Side-chain edits in a minibinder designed against limonene-1,2-epoxide hydrolase

The target was limonene-1,2-epoxide hydrolase from Actinomycetes.

Target sequence: MSAEIEVVHRFLGRLQEMDAAGAVDLCADDVIYQNVPLPAARGRKAVRRQLRAMTRLGTGFEVEMVNIAANGPVVLTERVDVLRRKNFSMEFWVCGTFEVRDGKIVLWRDYFDWPTFLASGVRGAGRAAMGAVARRRAAR

Starting binder sequence: SKLERIEKAFNFPSIVMLFALVAEALTAKSPSTRRKAAKLIERVLKRMFLGGTEDEQEELEEAAEELFEEEQ

Backbone model:
Amino acid sequence: MSAEIEVVHRFLGRLQEMDAAGAVDLCADDVIYQNVPLPAARGRKAVRRQLRAMTRLGTGFEVEMVNIAANGPVVLTERVDVLRRKNFSMEFWVCGTFEVRDGKIVLWRDYFDWPTFLASGVRGAGRAAMGAVARRRAAR
Amino acid sequence: SKLERIEKAFNFPSIVMLFALVAEALTAKSPSTRRKAAKLIERVLKRMFLGGTEDEQEELEEAAEELFEEEQ
Repeated sequence: MSAEIEVVHRFLGRLQEMDAAGAVDLCADDVIYQNVPLPAARGRKAVRRQLRAMTRLGTGFEVEMVNIAANGPVVLTERVDVLRRKNFSMEFWVCGTFEVRDGKIVLWRDYFDWPTFLASGVRGAGRAAMGAVARRRAAR
Repeated sequence: SKLERIEKAFNFPSIVMLFALVAEALTAKSPSTRRKAAKLIERVLKRMFLGGTEDEQEELEEAAEELFEEEQ
């Protein structure tokens, strides 16, 4: 396992622990974070803002690493990510490119299949609603 | 610029917040909580389409956080 892959695992691990500050500590000053095709967050301050927002919403983050490979400083990932909040969850497939320089993340760029991503949000809301109906029926 | 305001309003946390608020509007036990969720959905959508500031984004995030805690 390359040192670059280890940095990526550590970074995602800190996010899964809801440790946004610790994840930002692994970012370079000139880090770029992008969920394509949305605008990129550039610099540690901007990235901290986005990651803090997710933590503030109470949104848990889980990663299943399907494939990971390094080509020098570049780490390519295929993941299934879960965003979870109370009775709501959404699961989506994502491919992401990281670049690591001197043990720090300089790039995190994720590519979604946006119809699938949006469908997972709709399904998550639907599952939450059906769970609420089931609970109300059981409580009668 | 207007483009910059729209670009700042269309961000990943806002999209996730919208889905979480929709789930809350559909599932919350209290009609009051469901109505609050619907109002926040409207505010998020308005900001996403008309643009807004980072301060407004933080206000929406705080309001959503408070709403989600009411149902704990």

All structures and changes in binding described here were predicted by computation, and none was observed experimentally.

Trial 1 applied F19L+E24D+E54D+E61N to the starting binder. F19 had rested against target F88, M90, L118 and G121, and E24 had paired with target K86. E54 had grazed target R49, while E61 had formed a salt bridge to it and touched target A53. The variant was predicted to bind more tightly and became the running best. L19 kept target M90 and G121, and binder A20 now met target F88. D24 paired with target R85, D54 took over the bridge to target R49, and N61 stayed on target A53. The shorter side chains may have let the helices settle better, although no edit could be credited individually.

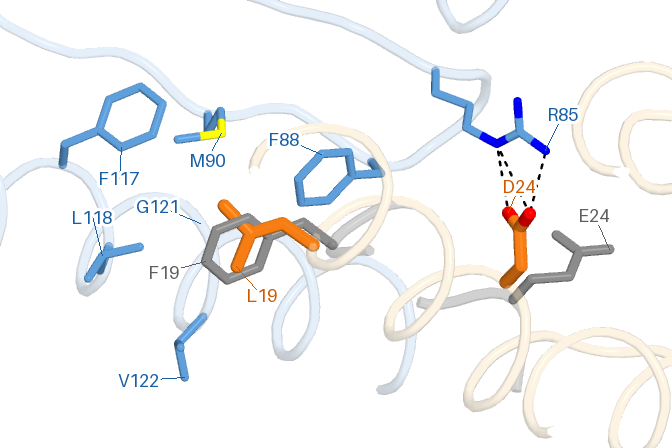
F19L and E24D near target R85, F88, M90 and G121, with old side chains in gray, new ones in orange and target residues in blue. The close-ups each come from a single predicted structure, whose polar contacts are dashed; the discussion ignores those that don't recur across predictions.

Trial 2 tested E58Y, at a glutamate that formed a salt bridge with target R56 in the running best. The edit was predicted to be harmful and was dropped. Y58 only brushed target R52, and the likely cost was the loss of a negative charge beside these arginines.

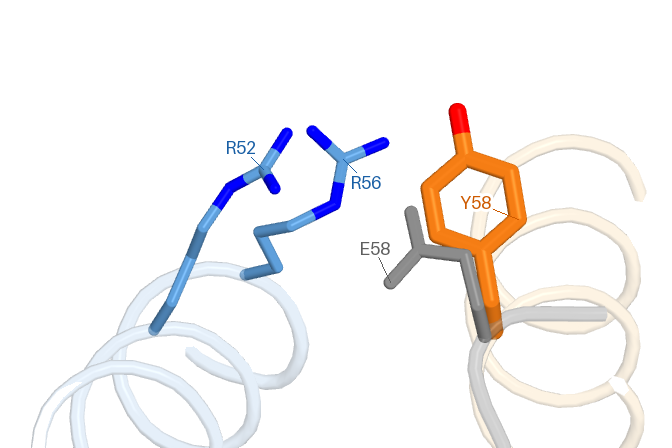
E58Y with target R52 and R56.

Trial 3 combined N11L+P13N+D54Y+A64E. N11 had lightly touched target L38 and Q50, P13 had sat against target Q50, A53 and M54, D54 had paired with target R49, and the backbone of A64 had hydrogen-bonded to target R85. The set was predicted to weaken binding and was rejected. L11 packed against target L38, N13 bonded to the backbone of target Q50, and E64 bridged to target R85. However, Y54 met target R49 without a compensating charge, and binder F12 lost target M54. These losses, together with the loss of proline's packing, may have outweighed the gains.

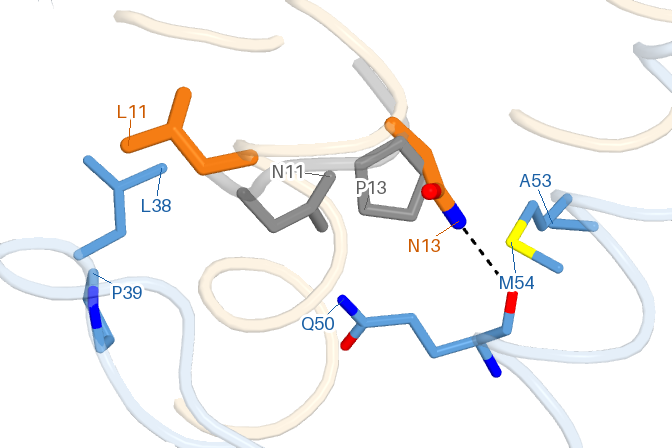
P13N and N11L with target L38, P39, Q50, A53 and M54.

Trial 4 introduced E7Q+V16A+D24L+E62L. E7 had contacted target P39, V16 had nestled against target M54, L57 and L83, D24 had bridged to target R85, and E62 had skimmed target R56. This design was predicted to bind much more weakly and was discarded. It could not be placed reliably on the target, so its contacts were unknown. Shrinking a hydrophobic contact residue and removing a salt bridge were both plausible causes.

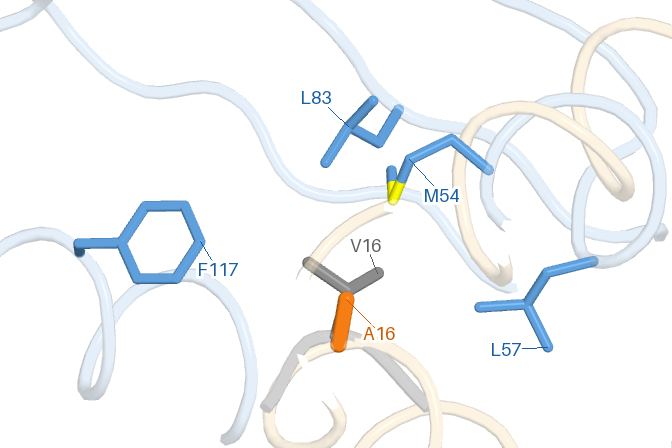
V16A, laid onto the earlier design's pose, with target M54, L57, L83 and F117.

In trial 5, E69Y replaced a residue with no persistent target contact. The edit was predicted to be harmless but brought no benefit, and the running best was retained. Y69 also failed to engage the target, which probably explained the tolerance, although contacts made by binder V16, A20 and N61 lapsed.

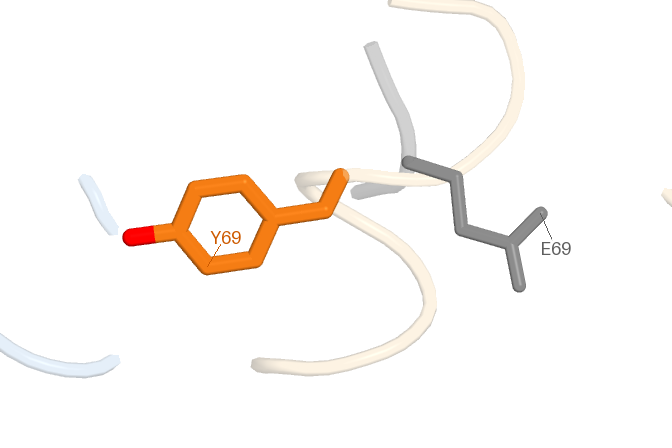
E69Y, with no target residue close enough to be drawn.

Trial 6 made N11A+T27V+K29Q+A64Y. N11 had lain at the edge of target L38 and Q50, and K29 at the edge of target R136. T27 had packed against target A128 and A132, and the backbones of T27 and A64 had bonded to target R136 and R85, respectively. Binding was predicted to weaken greatly, and the edits were set aside. No dependable binding geometry emerged. A bulky tyrosine might have crowded target R85, but the cause remained unresolved.

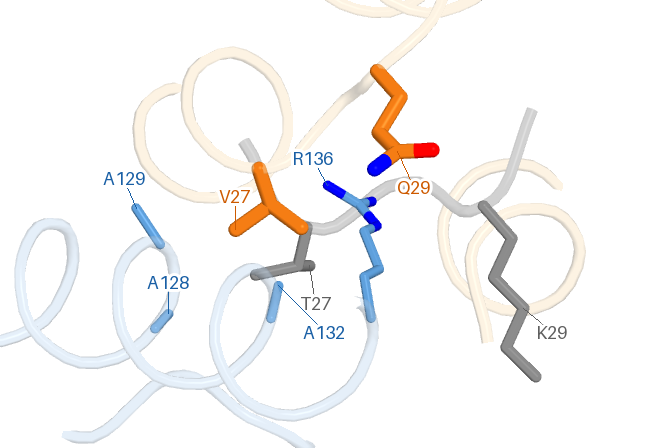
T27V and K29Q with target A128, A129, A132 and R136.

Trial 7 tested E65M, where the glutamate had formed a salt bridge with target R56. The variant was predicted to bind more weakly and was not kept. M65 made only marginal contact with that arginine, suggesting that a long, flexible side chain could not substitute for the carboxylate.

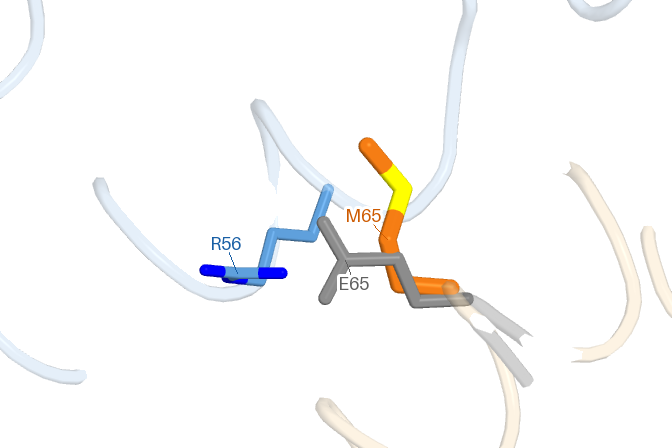
E65M with target R56.

Trial 8 paired E62P+E65Q. E62 had only just reached target R56, whereas E65 had been bridged to it. The pair was predicted to be harmful, leaving the running best unchanged. P62 still grazed target R56, and Q65 hydrogen-bonded to target R85 instead. A neutral hydrogen bond may have been a poor exchange for the ion pair, and proline may also have strained the binder's fourth helix.

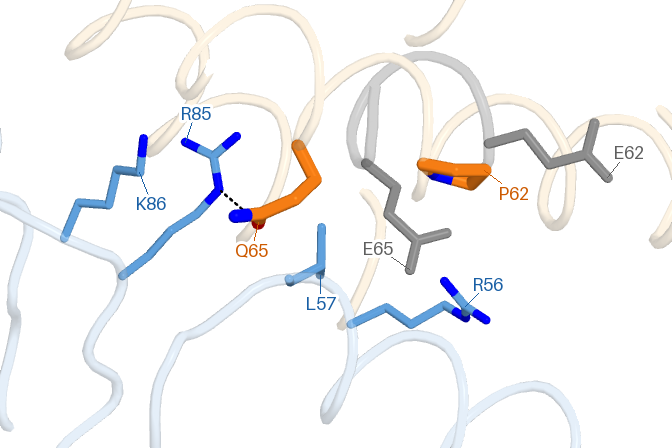
E65Q and E62P with target R56, L57, R85 and K86.

Trial 9 introduced Q57E+F68L. Q57 had made no lasting target contact, and F68 had leaned on target T59, R85 and K86. The edits were predicted to strengthen binding greatly, and both entered the running best. E57 packed against target R49 and formed a salt bridge with it, while L68 kept the partners of the phenylalanine. Binder D54 and N61 lost some packing, and binder K8 came near the like charge of target R49. The added ion pair offered the clearest explanation, but a better fit of leucine could also have contributed.

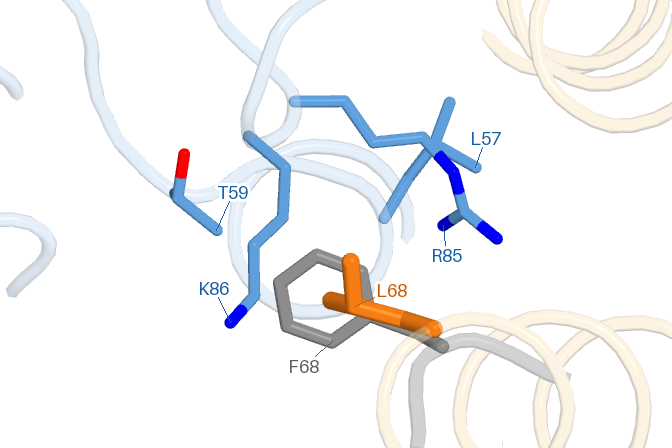
F68L with target L57, T59, R85 and K86.

Trial 10 combined F12L+E58P. F12 had been surrounded by target N35, M54, L83, F112 and F117, and E58 had bridged to target R52 and R56. The design was predicted to bind far more weakly and was rejected. L12 touched target N35, M54, W114 and F117 but not L83 or F112, and P58 had no steady partner. Leucine probably filled the hydrophobic pocket less completely, while proline removed the charge and may have distorted its helix.

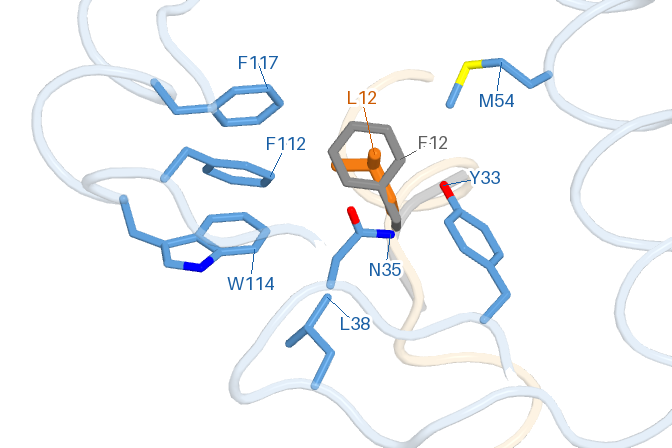
F12L with target N35, M54, F112, W114 and F117.

Trial 11 made P13K+L26I, at residues that had contacted target Q50, A53 and M54, and target A125, respectively. Weaker binding was predicted, and neither edit was carried forward. K13 kept target A53 and M54 but lost Q50, I26 reached target A129 as well as A125, and binder E57 no longer packed against target R49. Lysine may have been a poor replacement for a compact proline near so positive a surface.

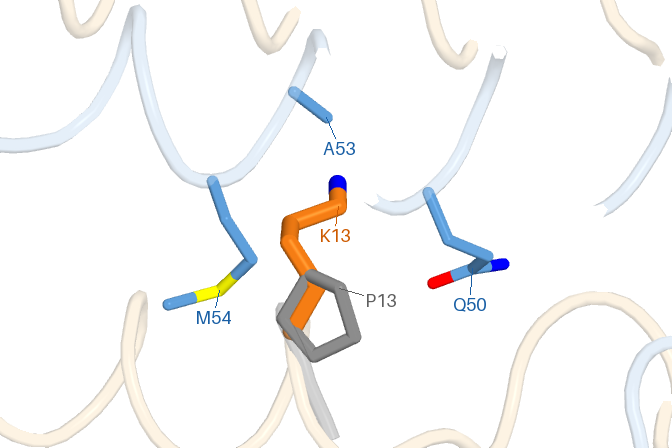
P13K with target Q50, A53 and M54.

Trial 12 tested A28V, at a loop residue whose backbone had hydrogen-bonded to target R136. The edit was predicted to be helpful and joined the running best. V28 itself scarcely met target R136, but binder K29 now packed against it, and binder T27 shifted from target A132 to A129. Binder E57 lost its packing on target R49, and binder E58 its bridge to target R52. Valine may have repositioned the loop favorably, although the contacts did not clearly account for the gain.

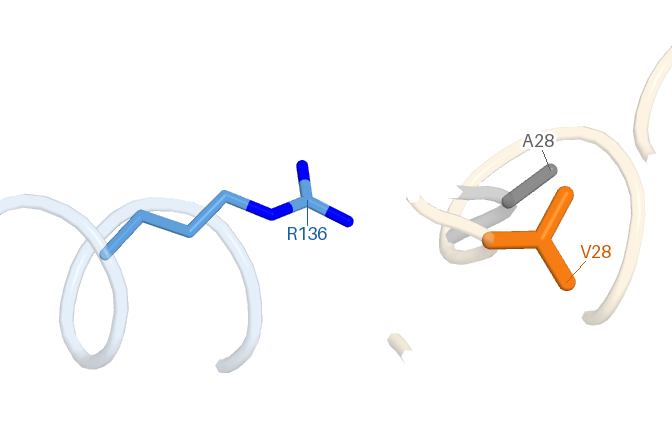
A28V with target R136.

Trial 13 applied E7R+L26I+K29D+E57L. E7 had brushed target P39, L26 had brushed target A125 and A129, K29 had lain against target R136, and E57 had paired with target R49. The combination was predicted to be very harmful and was discarded. R7 remained peripheral, I26 packed more closely on both alanines, and D29 gained a salt bridge to target R136. Binder L57 touched target R49 but could not pair with its charge. That loss, along with the added arginine, may have overridden the new contacts.

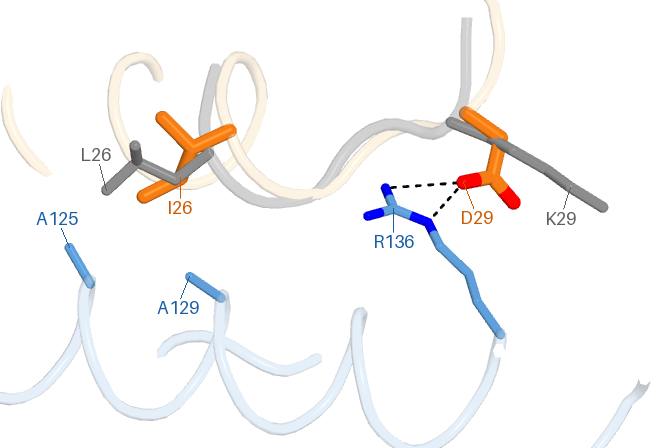
L26I and K29D with target A125, A129 and R136.

Trial 14 introduced F12W+L19W+N61W+E65W. F12 had occupied the pocket of target N35, M54, F112, W114 and F117, and L19 had contacted target M90 and G121. N61 had grazed target A53 and R56, and E65 had bridged to target R56. The variant was predicted to bind much more weakly and was not adopted. W12 gained target L38 but lost M54 and W114, W19 added target F88, and W61 and W65 both lay on target A53 and L57. The bridge from position 65 disappeared, and binder P13 lost target A53 and M54. The large rings probably displaced the close-fitting residues around them.

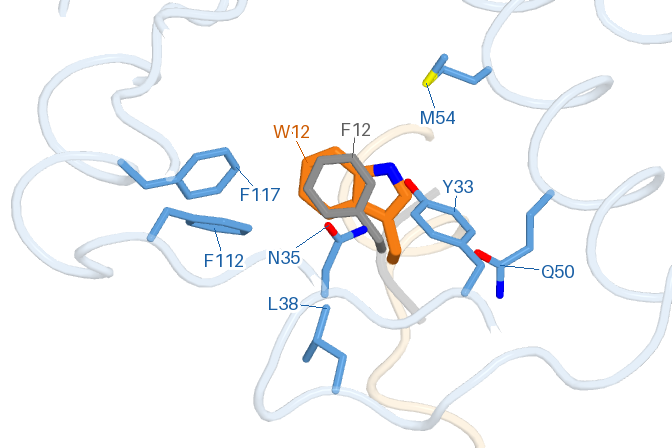
F12W with target N35, L38, M54, F112 and F117.

Trial 15 restored the starting residues with V28A+E57Q. V28 had skimmed target R136, and E57 had formed a salt bridge with target R49. The reversal was predicted to weaken binding, so valine and glutamate stayed. A28 regained its backbone bond to target R136, but binder K29 lost its packing there and Q57 had no stable partner. This agreed with trials 9 and 12, without isolating the contribution of E57.

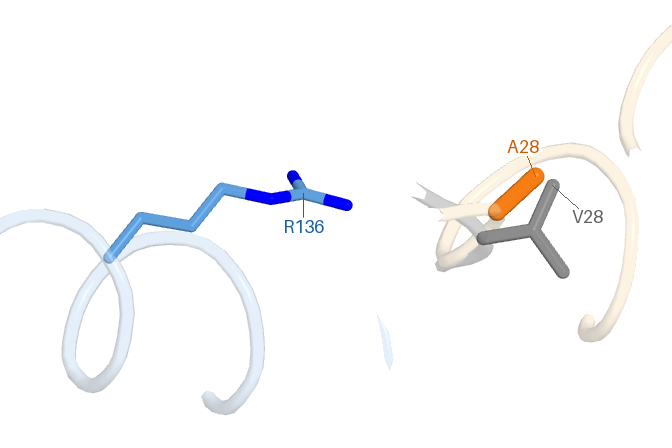
V28A with target R136.

Trial 16 combined P13V+E65D. P13 had fitted against target Q50, A53 and M54, and E65 had both packed against and paired with target R56. The edits were predicted to be strongly harmful and were dropped. The modelled placement was too uncertain to assign contacts. Aspartate may have been too short despite its charge, or valine may have altered the start of the binder's second helix.

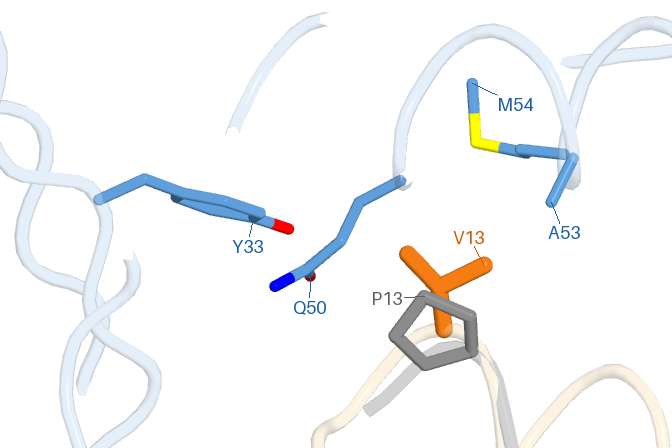
P13V with target Y33, Q50, A53 and M54.

Trial 17 tested L26F, where leucine had lightly contacted target A125 and A129. The design was predicted to bind far more weakly, and the running best stood. F26 only grazed target A129, and elsewhere some contacts formed while others broke, including that of binder V16 with target L57. The ring may have been too bulky to lie along this target helix, but the contacts did not explain the size of the loss.

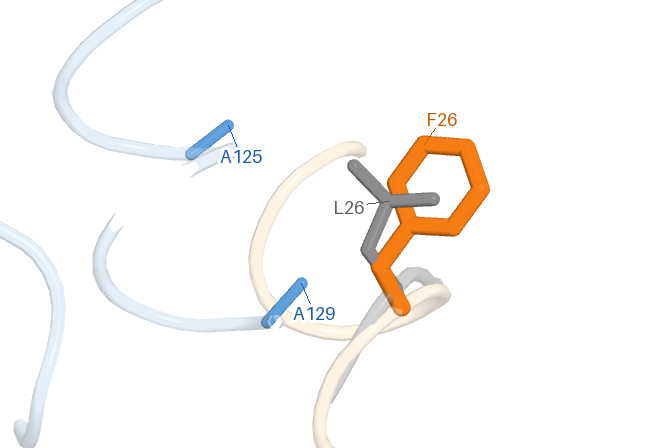
L26F with target A125 and A129.

The best design overall came from trial 12 and carried F19L+E24D+A28V+E54D+Q57E+E61N+F68L. It was predicted to bind much more tightly than the starting binder, with a confidently modelled interface.

Final binder sequence: SKLERIEKAFNFPSIVMLLALVADALTVKSPSTRRKAAKLIERVLKRMFLGGTDDEEEELNEAAEELLEEEQ

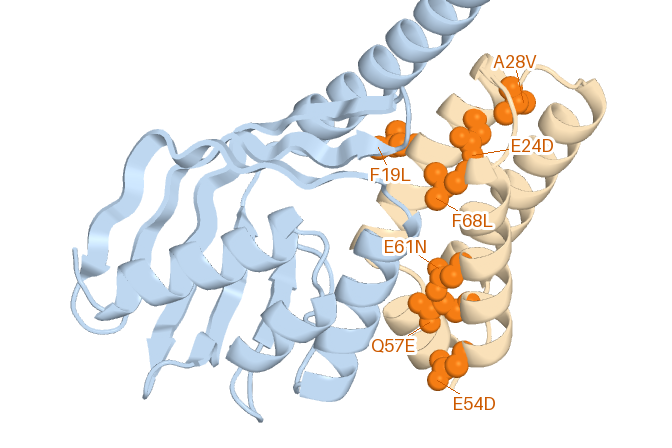
The final complex, with the target in pale blue, the binder in pale orange and side chains that differ from the start as orange spheres.

The predictions favored a binder whose second helix presented closely fitting nonpolar side chains. F12 filled the pocket around target M54, F112, W114 and F117, P13 met target Q50, A53 and M54, and V16 lay against target M54, L57 and L83. Binder I15, M17, L19, A20 and A23 extended this surface, with T27 and a valine-containing loop near target R136 at its end. Every design that replaced F12, P13 or V16 was predicted to bind more weakly, although those edits always came with others.

Around this core, the predictions favored acidic binder residues facing target arginines: D24 for R85, D54 and E57 for R49, and E58 and E65 for R56. Single edits directly supported the glutamates at 58 and 65. Leucine at 68 suited the patch by target R85 and K86, and position 69 tolerated tyrosine. The changes to avoid were neutralizing those acids and placing phenylalanine at 26, and, on evidence from combined edits only, introducing proline into the fourth helix or crowding the interface with tryptophans.